Substitutions in a minibinder against the toxin RelE

The target is the bacterial addiction module toxin RelE: MYKIDITKAAGKFIKKLPPKQYRQVVSTILALRENPKPNDSKQLSGYSEYYRVDIGEYRIVYRFDNDTVYIAVIGNRNDDEVYRRFKQQNQ

The starting minibinder is: QEEREGESHLNYALRAARDNPEKVKLLKKYYNGAFDSSLSVDARYDNLYKALELMEEIEEEYLAAQ

The two are predicted to dock like this:
């Protein structure tokens, strides 16, 4: 089972969510801990080591190695801001 | 001590609080509880929320002391 590391930006986003959405997103993160490549995950265009999964209206951008899933950015899945923040973090 | 780009919030908070062993112990407790499968799902959600709160508090205190 993988460890979970969460970036500051992703943590702040999660903490601001209403209770139901908080549980939906956290439940998805816990599931990535068991399987970091679920059937609905996709590789992030332009960043071969990163993946994305969607839950409700949210998108989780992450990467993983043999030990840890690294949650990089969480945001609204239909909002280019998720990718803009991710690009800023990875310049 | 500044946050490194892409660094996990946990690692940053542990470094920022390293001179406060009680907060380090508490943060580790909450973070470990968030992913402890022996706890109920609701307890794990609560522990993660408390870990996120504590990490933010540690950062605010650290920055205020600079």
């Amino acid at each position: 089972m993988y460890k979970i590391d969460i970036t500051k930006a992703a943590g702040k986003f999660i903490k601001k969510l209403p209770p139901k959405q908080y549980r939906q997103v956290v439940s998805t993160i816990l599931a990535l801990r068991e399987n970091p490549k679920p059937n609905d995950s996709k590789q992030l265009s332009g960043y071969s080591e990163y993946y994305r999964v969607d839950i409700g209206e949210y998108r989780i951008v992450y990467r993983f190695d043999n030990d840890t899933v690294y949650i990089a950015v969480i945001g609204n899945r239909n909002d280019d801001e998720v990718y803009r923040r991710f690009k800023q973090q990875n310049q | 001590q500044e946050e490194r780009e892409g660094e996990s919030h946990l690692n940053y908070a542990l470094r920022a609080a390293r001179d406060n062993p009680e907060k380090v112990k508490l943060l580790k407790k909450y973070y470990n509880g968030a992913f402890d499968s022996s706890l109920s799902v609701d307890a794990r959600y609560d522990n993660l929320y408390k870990a996120l709160e504590l990490m933010e508090e540690i950062e605010e205190e650290y920055l205020a002391a600079q």

Every structure and outcome described here is a computed prediction, and none comes from a measurement.

1. What does Tyr45Ile do to the starting design, our first template? Tyr45, in the binder's third helix, lies against target Arg23 and Val26, and its backbone hydrogen-bonds to target Tyr22. The substitution is predicted to weaken binding greatly. The binder can no longer be placed reliably on RelE, perhaps because a short, branched side chain cannot cover the surface that the ring does.

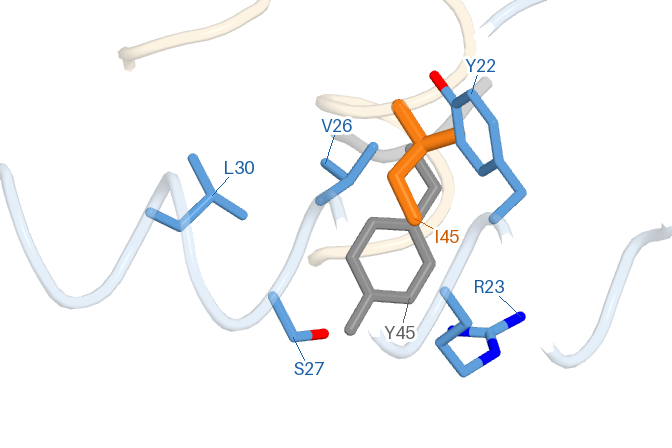
Tyr45Ile near target Tyr22, Arg23 and Val26, with the old side chain gray, the new one orange and target residues blue. In every panel, a dashed line is a polar contact in that particular model; a bond that most other predictions lack is treated as absent in the text.

2. Can one hydrophobic side chain stand in for another in Leu52Met? Leu52, also in the third helix, rests against target Gly11 and Ile14. Predicted affinity decreases sharply, and the binding arrangement becomes uncertain. Glycine leaves room for a close approach to the target helix, which compact leucine may fill better than flexible methionine.

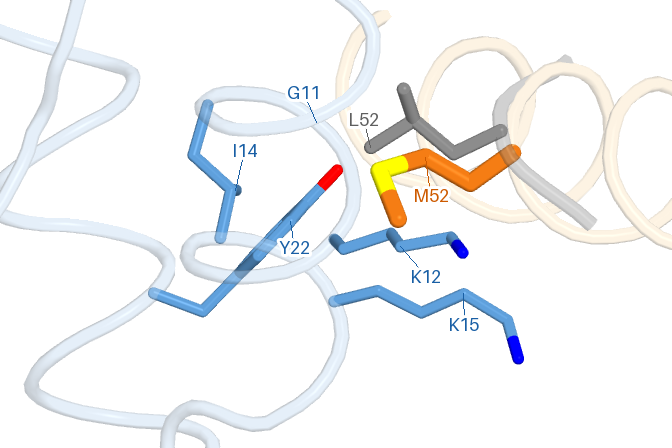
Leu52Met, overlaid on the template's pose, near target Gly11, Ile14 and Lys15.

3. How much does the added hydroxyl of Phe35Tyr matter? Phe35, in the binder's second helix, contacts target Ile4, Leu30 and Arg33, with a hydrogen bond from its backbone to that arginine. This design is predicted to bind far more weakly. There is no dependable complex to inspect, but a polar group may be unwelcome on this largely hydrophobic patch.

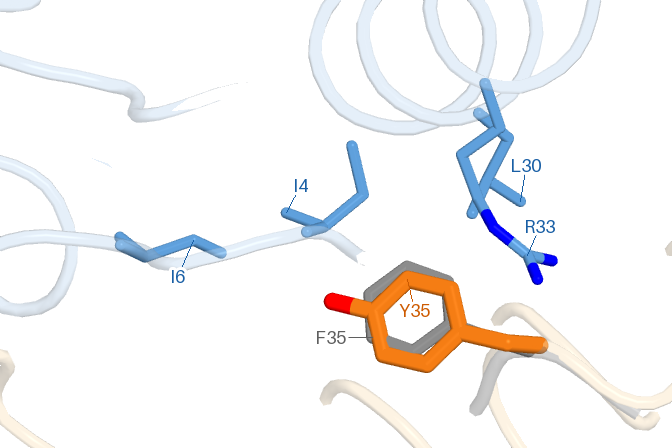
Phe35Tyr beside target Ile4, Ile6, Leu30 and Arg33.

4. What about Glu3Tyr, in the loop at the binder's N-terminus, where the glutamate makes no lasting contact with RelE? Predicted binding is improved, and this design becomes the template. The tyrosine only grazes target Lys8, so its contacts do little to explain the gain.

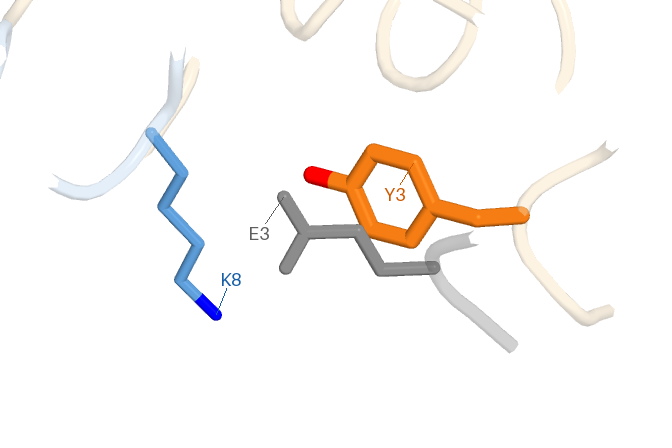
Glu3Tyr beside target Lys8.

5. What follows from placing a negative charge in the binder's first helix with His9Glu? In the template, His9 leans against target Lys8. Predicted binding is reduced. Glu9 touches target Asp5, Ile6, Thr7 and Lys8 and hydrogen-bonds to Asp5 through its backbone, while binder Tyr45 reaches target Leu30. Losing a ring and bringing an acid near Asp5 may cost more than these added contacts repay.

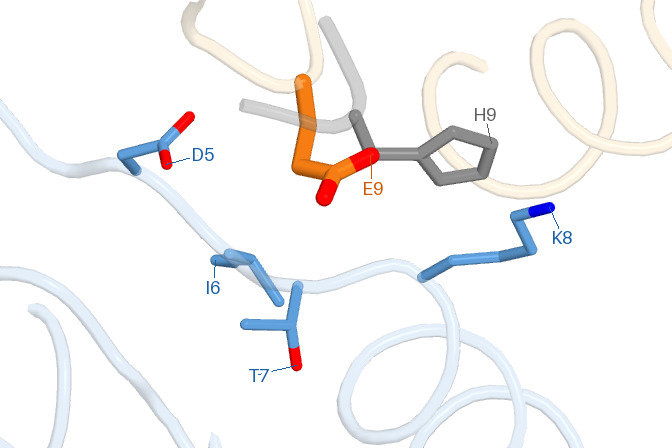
His9Glu alongside target Asp5, Ile6, Thr7 and Lys8.

6. How does Phe35Tyr fare now that the binder carries Tyr3? Phe35 still sits among target Ile4, Leu30 and Arg33. The substitution is again predicted to weaken binding. This time the tyrosine visibly keeps the phenylalanine's contacts, and the backbone of binder His9 gains a hydrogen bond to target Asp5. The contacts do not explain the loss, though stripping water from the hydroxyl is a possible cost.

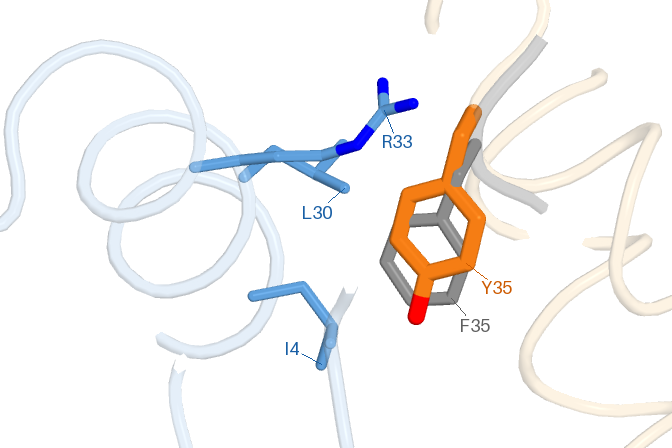
Phe35Tyr with target Ile4, Leu30 and Arg33.

7. What happens when Glu59Ala removes a charge from the binder's third helix? Glu59 lies along target Lys8 and forms a salt bridge with it. Predicted affinity decreases steeply, leaving no trustworthy model of the complex. Alanine cannot pair with lysine, which suggests that this salt bridge helps hold the binder in position.

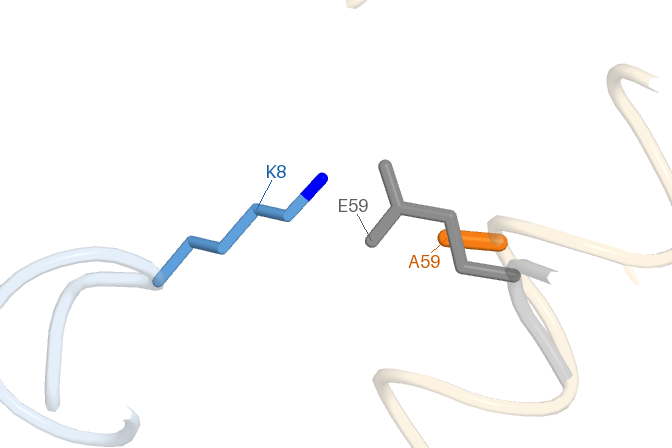
Glu59Ala next to target Lys8.

8. How does the binder's second helix respond to Tyr31Met? The Tyr31 side chain hydrogen-bonds to the backbone of Ile4, in a target strand. The design is predicted to bind much more weakly, and its placement is unresolved. Methionine gives up both the hydroxyl and the rigid ring, so this design alone cannot tell us which matters.

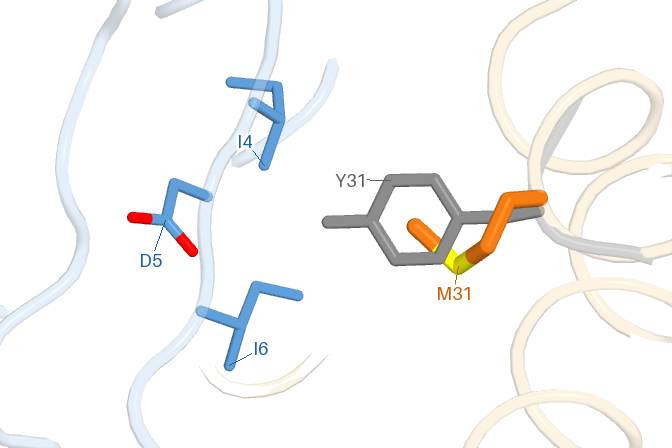
Tyr31Met, superimposed on the template's pose, near target Ile4, Asp5 and Ile6.

9. Does a small side chain with a hydroxyl serve here, as in Tyr31Thr? The contact at stake is again the tyrosine's hydrogen bond to target Ile4. Predicted binding is greatly reduced, with no clear docking arrangement. Threonine is probably too short to span the distance to the target strand.

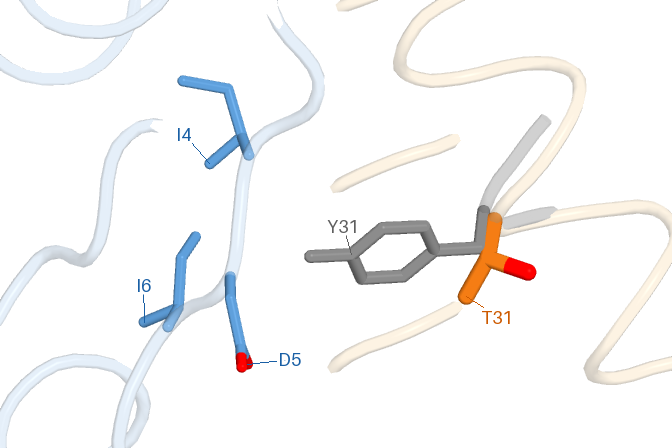
Tyr31Thr facing target Ile4, Asp5 and Ile6.

10. And Tyr31Lys, which offers a long hydrogen-bond donor where tyrosine meets the backbone of target Ile4? It is predicted to weaken binding severely, and no reliable contacts can be read from the model. Length and a donor appear insufficient, and a flexible, charged chain may be a poor neighbor for the strand's isoleucines.

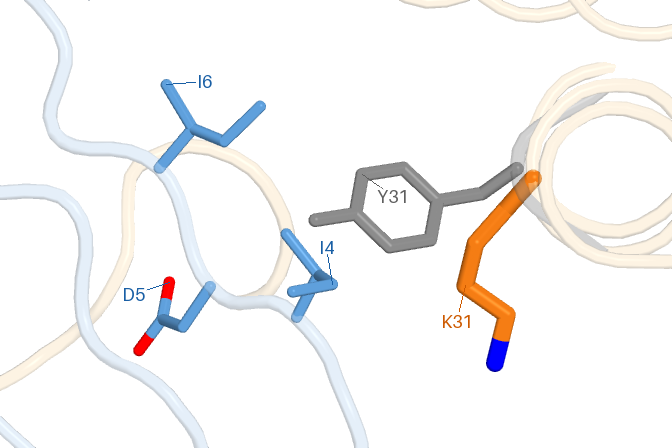
Tyr31Lys near target Ile4, Asp5 and Ile6.

11. What does Tyr45Ile do in the template that carries Tyr3? Here binder Tyr45 covers target Arg23, Val26 and Ser27 and keeps its backbone hydrogen bond to target Tyr22. Predicted affinity again decreases sharply, and the binder finds no well-defined position. The same result in two backgrounds supports the idea that this target helix favors a broad ring.

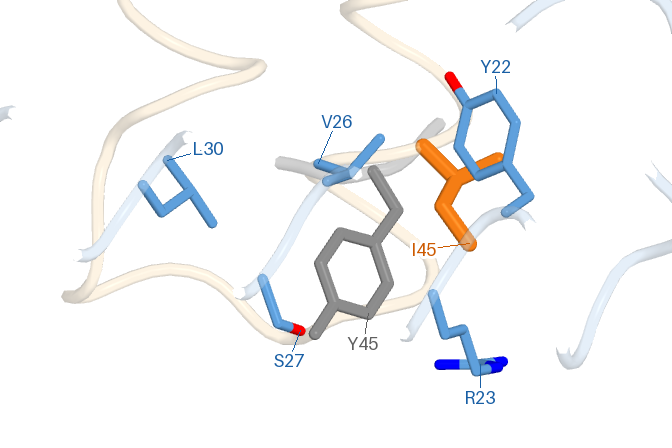
Tyr45Ile with target Tyr22, Arg23, Val26 and Ser27.

12. What if Tyr31Trp puts a larger ring in place of the tyrosine that hydrogen-bonds to target Ile4? The design is predicted to bind far more tightly and becomes the template, retaining Tyr3. Trp31 gives up that hydrogen bond and presses against target Ile6. Binder Tyr3 now settles on target Lys8 and hydrogen-bonds to its backbone, and binder Ser8 hydrogen-bonds to target Asp5, while binder Tyr45 and Leu48 lose touch with target Ser27 and Ile6, respectively. Taken with methionine, threonine and lysine, this suggests that a large aromatic surface matters more here than the original hydrogen bond.

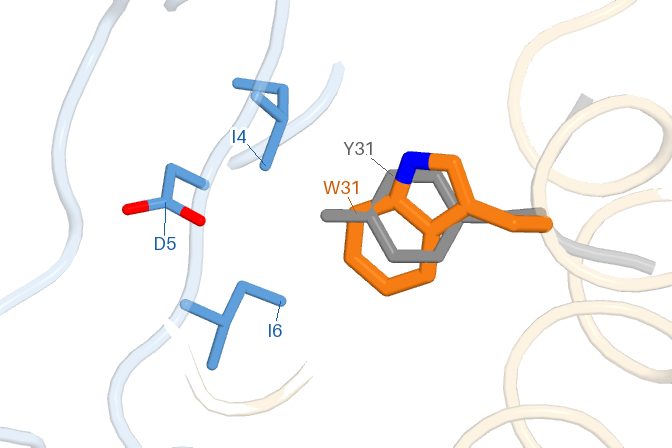
Tyr31Trp beside target Ile4, Asp5 and Ile6.

13. What is the effect of adding a small side chain to the binder's opening loop with Gly6Ser? Gly6 just brushes target Thr7 and Gln89. Predicted binding is reduced, and the serine makes no persistent contact with RelE. Such faint contacts explain little, but the loop may rely on the backbone freedom of glycine.

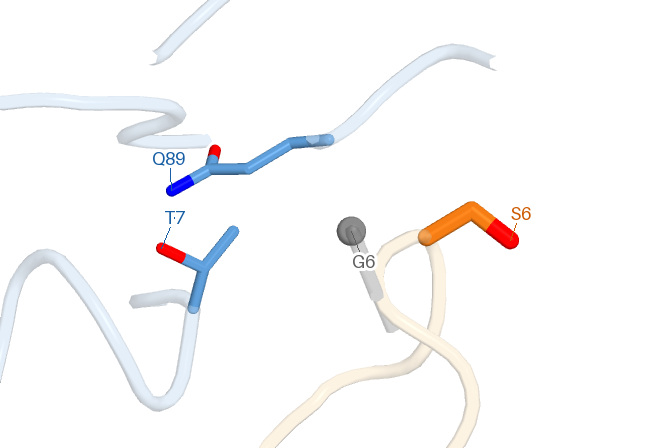
Gly6Ser near target Thr7 and Gln89.

14. How does His9Tyr compare with the template? Binder His9 now touches target Lys8 and shares a backbone-to-backbone hydrogen bond with target Ile6. The substitution is predicted to strengthen binding and joins Tyr3 and Trp31 in the template. Tyr9 keeps the hydrogen bond and spreads over target Ile6, Thr7, Lys8 and Gly11. Binder Glu56 and Glu59 gain salt bridges to target Lys12, and binder Tyr45 regains target Ser27. The larger ring probably helps by covering more surface without the charge that glutamate brings.

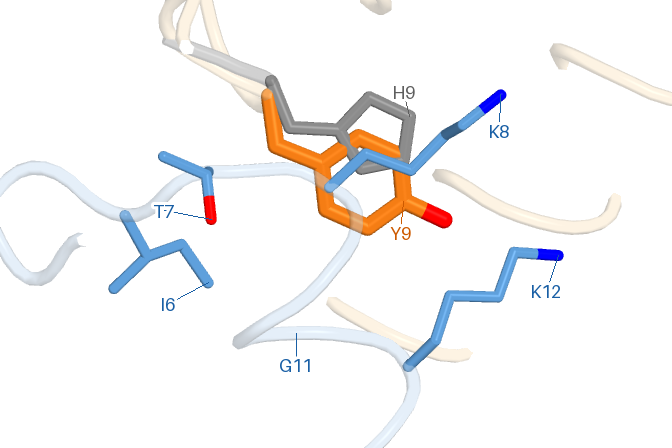
His9Tyr with target Ile6, Thr7, Lys8, Gly11 and Lys12.

15. What comes of stiffening the binder's loop with Tyr3Pro? Tyr3 rests on target Lys8 and hydrogen-bonds to its backbone. Predicted affinity decreases. Proline still touches Lys8 but cannot make the hydrogen bond, while binder Tyr9 loses its packing against target Ile6 and binder Glu56 its salt bridge to target Lys12. The tyrosine may act as a tether that steadies nearby contacts.

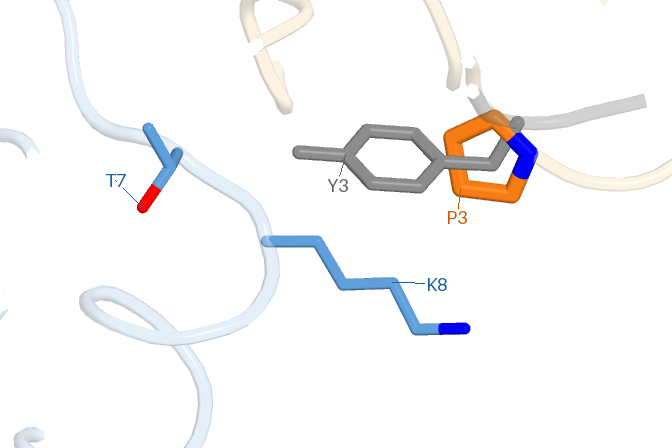
Tyr3Pro beside target Thr7 and Lys8.

16. How does exchanging one small polar residue for another play out in Ser8Asp? Ser8, in the same binder loop, hydrogen-bonds to target Asp5. The design is predicted to bind much more weakly. The two aspartates sit close together and the binder shifts, its Tyr9 no longer lying against target Ile6 and Gly11, nor its Tyr45 against target Ser27. Repulsion in place of a hydrogen bond is the likely cause.

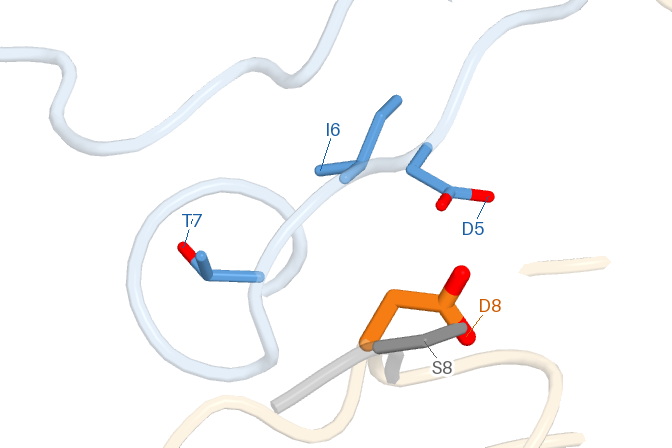
Ser8Asp near target Asp5, Ile6 and Thr7.

17. What does Phe35Asn change, putting an amide where the binder's ring meets target Ile4, Leu30 and Arg33? Predicted binding is reduced. Asn35 keeps the contact and backbone hydrogen bond with Arg33 but reaches neither Ile4 nor Leu30. Binder Tyr45 picks up target Leu30, and binder Tyr9 loses target Gly11. Together with the tyrosine designs, this points to a preference for a large, wholly nonpolar side chain.

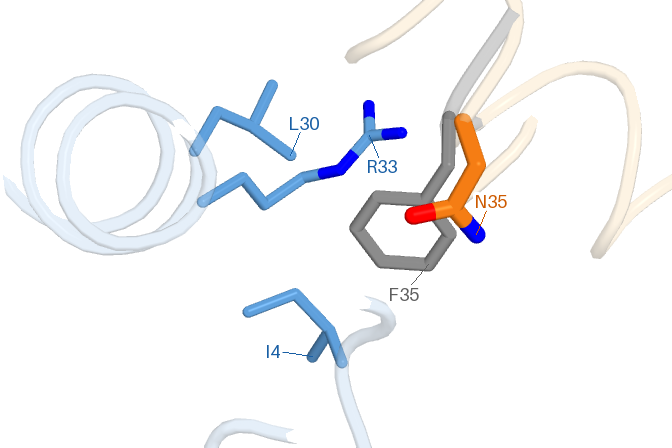
Phe35Asn among target Ile4, Leu30 and Arg33.

18. Does the length of the acid matter in Glu59Asp? Binder Glu59 lies against target Lys8 and forms salt bridges with both it and target Lys12. Predicted binding is essentially unchanged, and the template keeps glutamate. Asp59 retains only the salt bridge to Lys8. Set beside the alanine design, this suggests that a negative charge near Lys8 is what counts most.

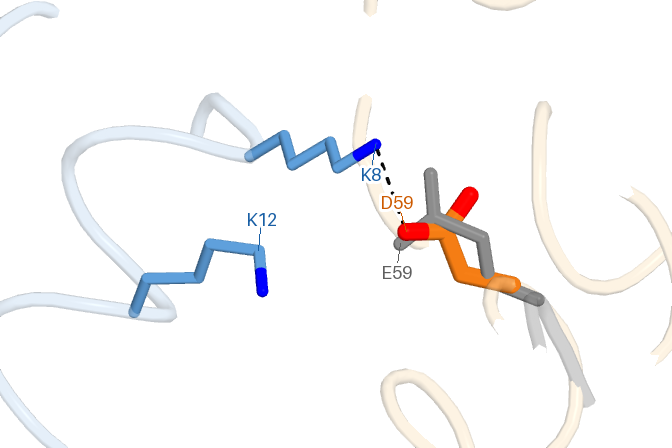
Glu59Asp with target Lys8 and Lys12.

The best design overall is design 14, Glu3Tyr/His9Tyr/Tyr31Trp, which has a confidently modelled interface and is predicted to bind far more tightly than the start.

Its sequence is: QEYREGESYLNYALRAARDNPEKVKLLKKYWNGAFDSSLSVDARYDNLYKALELMEEIEEEYLAAQ

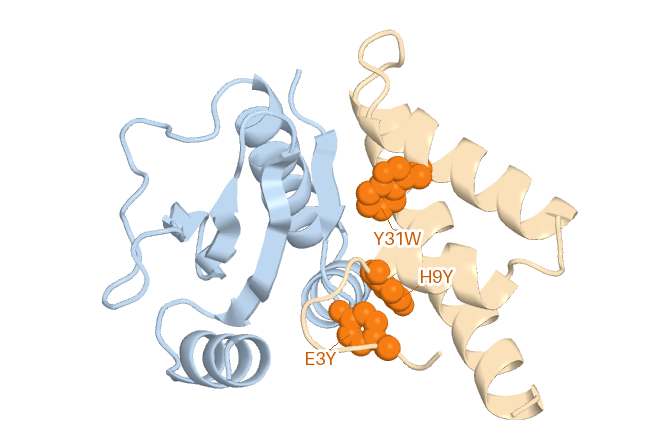
The final complex, with RelE pale blue, the binder pale orange and the Glu3Tyr/His9Tyr/Tyr31Trp side chains as orange spheres.

What, then, does RelE want from a binder? Along its strand from Ile4 to Ile6 and the start of the following helix, the predictions favor aromatic binder residues: tryptophan at 31 against target Ile6, tyrosine at 9 spanning target Ile6 to Gly11, and tyrosine at 3 hydrogen-bonded to the backbone of target Lys8. They also favor keeping binder Phe35 against target Ile4 and Leu30, Tyr45 across target Arg23 and Val26, and Leu52 over target Gly11 and Ile14. Binder Leu48, Tyr49, Glu53 and Glu56 line the interface too, but their importance is untested.

Among the polar contacts, the predictions favor an acid of either length at binder position 59, facing target Lys8, and neutral serine at 8, facing target Asp5, with glycine kept at 6 in the same loop. They disfavor acids at binder positions 8 and 9, polar groups at 35, serine at 6, methionine at 52, loss of the charge at 59, and loss of the aromatic rings at 3, 31 and 45.